# Varying a minibinder against an Actinomycetes DUF3303 protein

The target is a DUF3303 domain-containing protein from Actinomycetes, possibly shown here as a single domain.

Target sequence: MKYAMTWTSRLGGSGEDNEKAMKRALELFSKWQPPAGTTFHQFVGRLDGEGGFAIVETDNSTELLTETMKFAPFNSFQIHPVVDMADWAQAAQQGIDFRASID

Starting minibinder, 72 residues: SSEELRQAEALAQLAGQYRIYKAQGNDDEADEVKEAVRELAESGFFDFMDYSDGSSESLREIAREAYDEIMS

In silico complex, binder last:
């Protein structure tokens, strides 16, 4: 299944505290390896400059949760299940067909 | 400085992206990341790694490791 992920830095302290947290998150990320069971289709920076965006694919959502928990003190994550537009269109047609089948 | 932190962050993110593409066998995408890093280095974006004032040694070490991961 595919997921859209966004994350932003948690910024709740002083400028000094936020800088320390960012340094620690970078240190952890320098040692981070992508999990073998997850394919990244996109890994890009957000236009607002406040974090990143990824499209990932995995059959094990717990693996995805495990990875985000490594950075939970430093980043707020939002995760949405997504589908390819072709699959979306097929589902839309099935909805049309269902409504047409009910007199 | 906050500028150096942002520059180190950018380099670490590019290294993460490079690491992902290499692990997945996406060599063309990994090469694009390497080329982007080369262009940024030529523009002076990563020169902060060579300065000893205003930044912590750990931040420069993180940035150097990220740079070497991509460019080595």
């Amino acid at each position: 299944m595919k997921y859209a992920m966004t994350w932003t830095s948690r910024l709740g302290g002083s400028g000094e505290d936020n800088e320390k947290a960012m340094k620690r998150a970078l240190e952890l990320f320098s040692k981070w390896q992508p999990p073998a069971g997850t394919t990244f289709h996109q890994f890009v920076g957000r236009l607002d400059g406040e974090g990143g965006f990824a499209i990932v694919e995995t059959d094990n959502s717990t693996e995805l949760l495990t990875e985000t928990m490594k950075f939970a003190p430093f980043n707020s994550f939002q995760i949405h299940p997504v589908v390819d537009m072709a699959d979306w269109a097929q589902a839309a047609q099935q909805g049309i067909d269902f409504r047409a089948s009910i007199d | 400085s906050s500028e150096e932190l942002r520059q180190a962050e950018a380099l670490a993110q590019l290294a993460g992206q490079y690491r992902i593409y290499k692990a997945q066998g996406n060599d063309d995408e990994a090469d694009e990341v390497k080329e982007a890093v080369r262009e940024l280095a030529e523009s002076g974006f990563f020169d902060f790694m060579d300065y000893s004032d205003g930044s912590s040694e750990s931040l420069r070490e993180i940035a150097r490791e990220a740079y070497d991961e991509i460019m080595s």

The site runs along a target helix from E19 to K31, through a loop containing W32 and P34, and onto a strand from T39 to F43. The starting binder lays helix 1 across it, with helix 4 beside the target helix.

Nothing here is measured: every structure is computed, and every effect on binding is a judgment of a predicted interface. All substitutions are in the binder, and each candidate is made from and compared with the template, the best design so far.

## 1. S1D+I20L

S1D+I20L is flagged sharply down for predicted affinity. The template's S1 only grazes target E19, while I20 nestles among target W32, P34, F40 and F43. The candidate has no reliable bound structure. Leucine's different branching may fit that hydrophobic patch poorly, but S1D could also contribute.

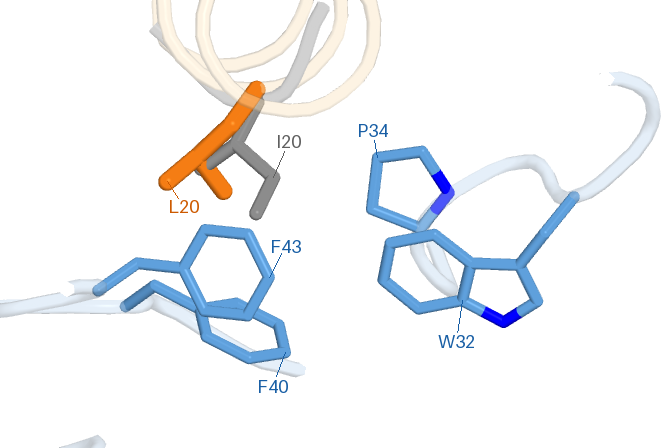
I20L beside target W32, P34, F40 and F43, with the old side chain gray, the new one orange and target residues blue. Each close-up shows one of several predicted models, with close polar atoms joined by dashes; the text follows the consensus of the predictions, so the two can differ.

## 2. L59R

The thing to know about L59R is that it greatly weakens the predicted interaction. L59, in helix 4, lightly touches target K23 and L26, and with arginine the binder has no dependable placement. A long, positive side chain near the target's lysine is a plausible cause.

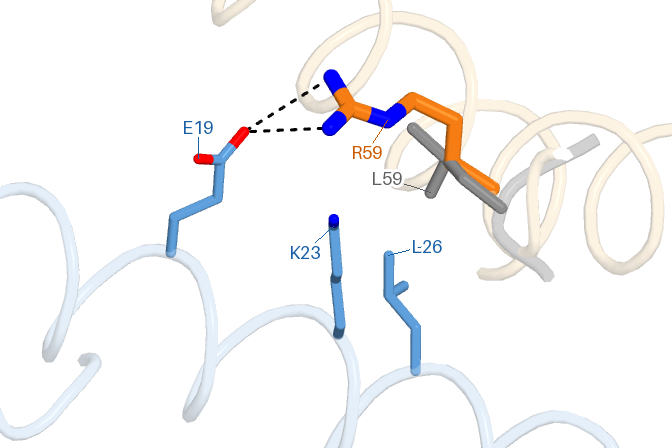
L59R near target E19, K23 and L26.

## 3. R19E+A23S

With R19E+A23S, predicted binding worsens greatly. Binder R19 hydrogen-bonds to the backbone of target F29, S30 and W32 and lies against W32, Q33 and P34, whereas binder A23 just brushes P34. No convincing complex emerges. Arginine can donate hydrogen bonds to carbonyls at a helix end and glutamate cannot, making R19E the likelier cause.

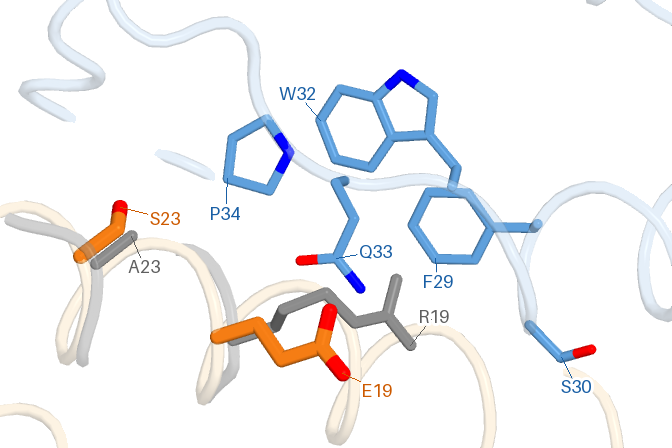
R19E+A23S laid onto the template's pose, by target F29, S30, W32, Q33 and P34.

## 4. A12I+A23S

Flagging A12I+A23S: predicted to bind more tightly than the template. Binder A12 scarcely reaches target L26 and F29, while I12 packs against L26 and S30. Binder S23 grazes P34 as alanine did. Elsewhere, binder E9 gains target M22, and R19 loses its packing on the target loop but keeps its hydrogen bonds.

Isoleucine plausibly fills a gap against the target helix, though neither substitution is tested alone. Both enter the template. Serine's acceptability here also points further toward R19E in candidate 3.

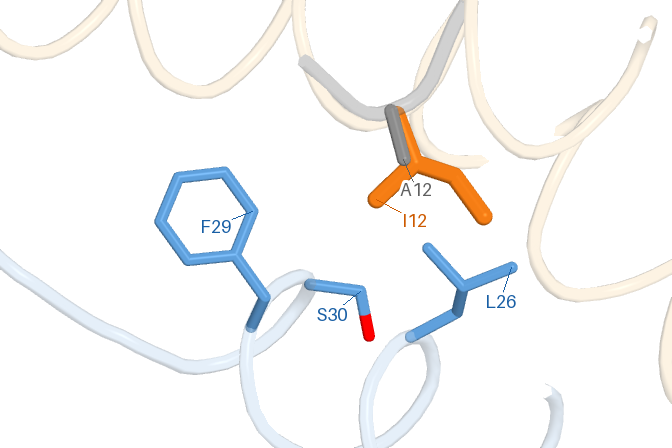
A12I facing target L26, F29 and S30.

## 5. L5Q+I62P

As far as predicted binding goes, L5Q+I62P is highly detrimental. Binder L5 rests on target E19, M22 and K23, and I62 on target E27. The candidate's placement is too uncertain to interpret. Glutamine makes a nonpolar contact polar, and proline may disrupt helix 4, so either could be responsible.

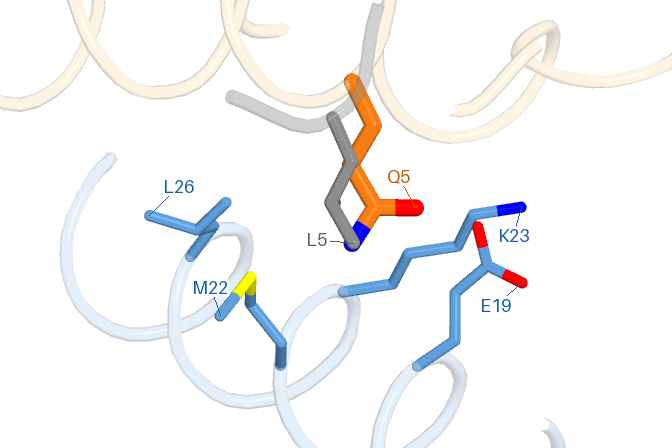
L5Q by target E19, M22, K23 and L26.

## 6. I12H

The predicted affinity flag for I12H is down. Histidine keeps target L26 but loses S30. Binder L5 also loses target K23, and the salt bridge from E65 to target K31 disappears, although R19 regains P34. A flat, polar ring seems to suit this spot less well than a branched aliphatic group.

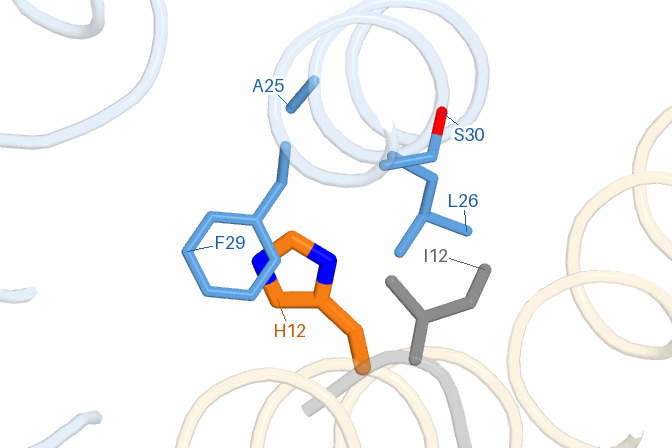
I12H beside target A25, L26, F29 and S30.

## 7. D68N

What matters about D68N is that it leaves the predicted interaction essentially alone. Neither side chain makes lasting contact with the target from this helix 4 position, which probably explains why removing the charge matters little. The template keeps D68.

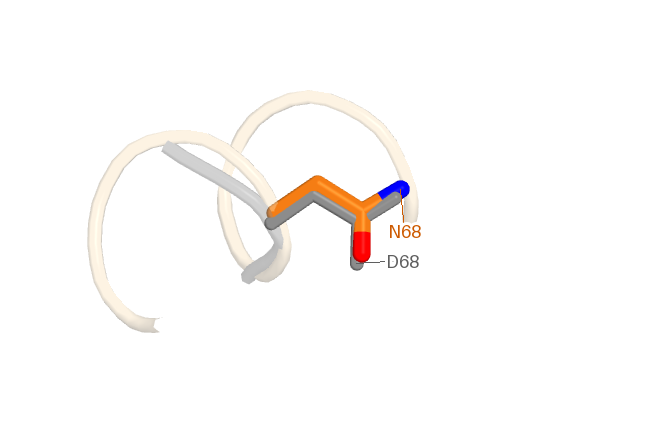
D68N, with no target residue close enough to draw.

## 8. E9K+I20E

For E9K+I20E, modelled binding becomes far worse. Binder E9 lies against target M22 and L26, and I20 occupies the patch around W32 and F40. No trustworthy complex remains. Burying a carboxylate among aromatic rings should be costly, but the charge reversal at position 9 may contribute too.

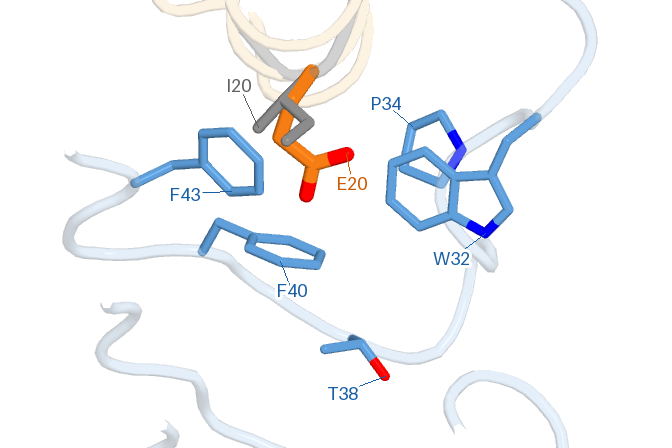
I20E laid onto the template's pose, among target W32, P34, T38, F40 and F43.

## 9. E9V

E9V is flagged as looser than the template in the prediction. Valine touches target M22 and L26 just as glutamate does, and binder R19 even recovers Q33 and P34. The contacts do not explain the decline, though valine's weaker preference for helices is one possibility.

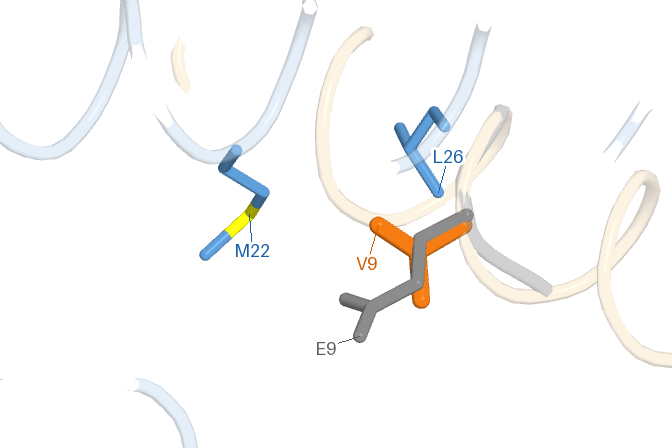
E9V against target M22 and L26.

## 10. Q13M

For predicted binding, Q13M is beneficial. In helix 1, Q13 only skims target F29 and F43, whereas methionine packs against both. Its flexible, nonpolar chain probably suits the aromatic rings better than an amide does. This gain belongs to a single substitution, and M13 joins the template.

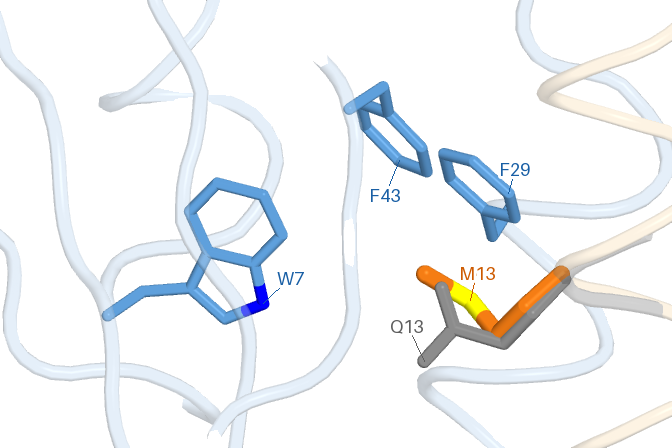
Q13M near target W7, F29 and F43.

## 11. Y21W+S56D

Y21W+S56D is flagged up for predicted affinity. Neither original residue holds a steady target contact. W21, in helix 1, now lies against F40 and Q42 of the target strand, and D56, in a binder loop, forms a salt bridge with target K23.

The larger ring and the complementary charge could each help, and their shares cannot be separated. Both are carried forward.

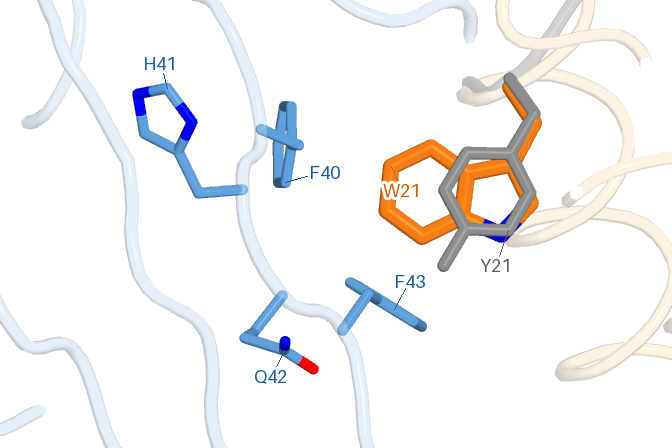
Y21W alongside target F40, H41, Q42 and F43.

## 12. Q17E+D28A

The point about Q17E+D28A is that the predicted interaction hardly changes. Binder Q17 packs on target F43 and hydrogen-bonds to its backbone. Glutamate retains only the packing, suggesting that the bond is dispensable here. Position 28, in helix 2, stays off the interface. Neither substitution is kept.

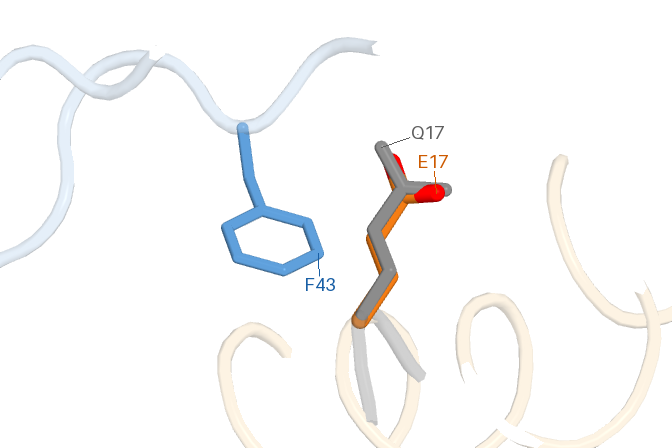
Q17E next to target F43.

## 13. S2G+D28A

With S2G+D28A, predicted binding holds. Serine and glycine alike just brush target E19 from the start of helix 1, and binder position 28 again has no stable contact. Both positions appear peripheral, and the template stays as it is.

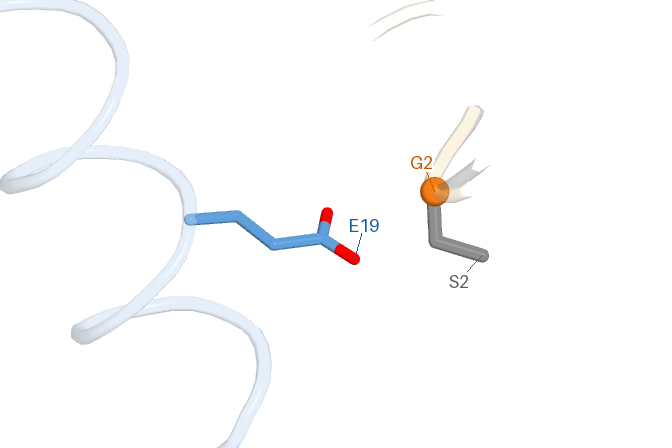
S2G near target E19.

## 14. I62L

Flagging I62L: probably indistinguishable from the template in predicted binding. Leucine rests on target E27 as isoleucine does, so this helix 4 contact seems to accept either branching pattern. I62 is retained.

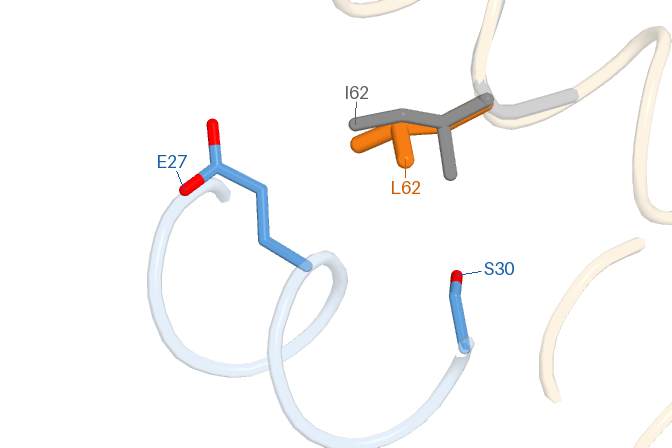
I62L beside target E27 and S30.

## 15. Q17E+I62L

Where predicted binding is concerned, Q17E+I62L is neutral. Binder E17 again keeps its packing on target F43 without the hydrogen bond, and L62 stays on target E27. Binder R6 picks up target M22, with no evident net benefit. The template is unchanged.

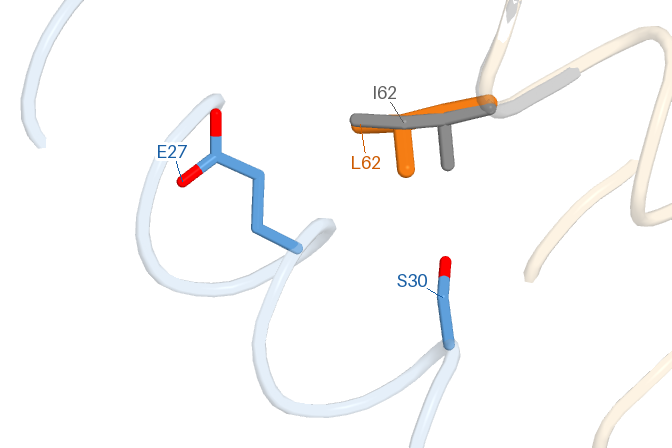
I62L by target E27 and S30.

## 16. Q24I

The predicted affinity flag for Q24I is steeply down. Binder Q24, in helix 1, packs against target T39 and F40 and hydrogen-bonds to the F40 backbone. Isoleucine keeps only T39, and a new contact between binder R6 and target M22 does not compensate. The strand probably needs glutamine's reach and its amide, which can satisfy an exposed backbone group.

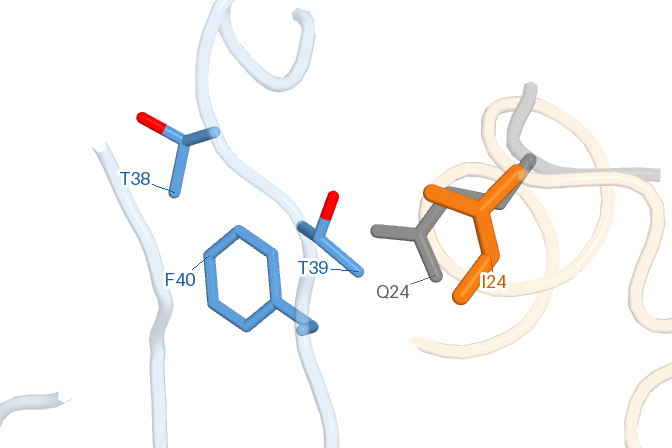
Q24I beside target T38, T39 and F40.

## The resulting design

The best design is candidate 11, carrying A12I+Q13M+Y21W+A23S+S56D. It is predicted to bind far better than the start, with a confidently modelled interface.

Final sequence: SSEELRQAEALIMLAGQYRIWKSQGNDDEADEVKEAVRELAESGFFDFMDYSDGSDESLREIAREAYDEIMS

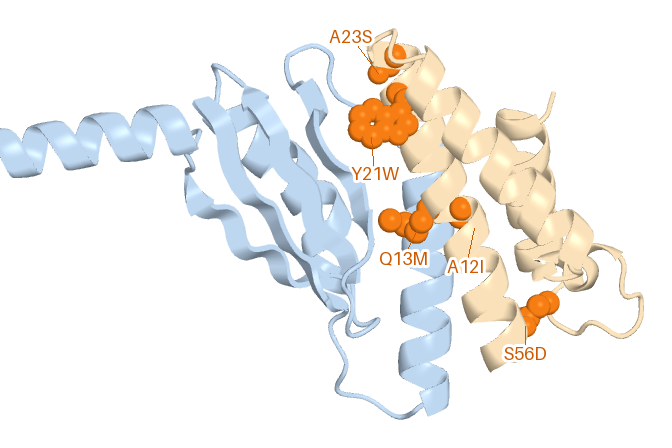
The final complex, with the target pale blue, the binder pale orange and side chains that differ from the start as orange spheres.

## What this target wants

The predictions favor a binder helix with a well-fitted hydrophobic face: isoleucine at 12 against target L26 and S30, methionine at 13 against F29 and F43, and isoleucine at 20 among W32, P34, F40 and F43. They also favor tryptophan at 21 on the target strand with aspartate at 56 opposite target K23, though only as a tested pair.

Polar groups reaching the target backbone appear important, namely binder Q24 at F40 and, less directly tested, R19 at the helix end. Binder L5 and E9 cover target M22, while L59, I62 and E65 meet target K23, E27 and K31, respectively. Binder positions 2, 17, 28 and 68 tolerate the substitutions tried, and 62 accepts leucine.

The predictions argue against valine at 9, histidine at 12, isoleucine at 24 and arginine at 59. Replacing L5, R19 or I20, or putting proline at 62, also looks risky, although that evidence comes only from paired substitutions.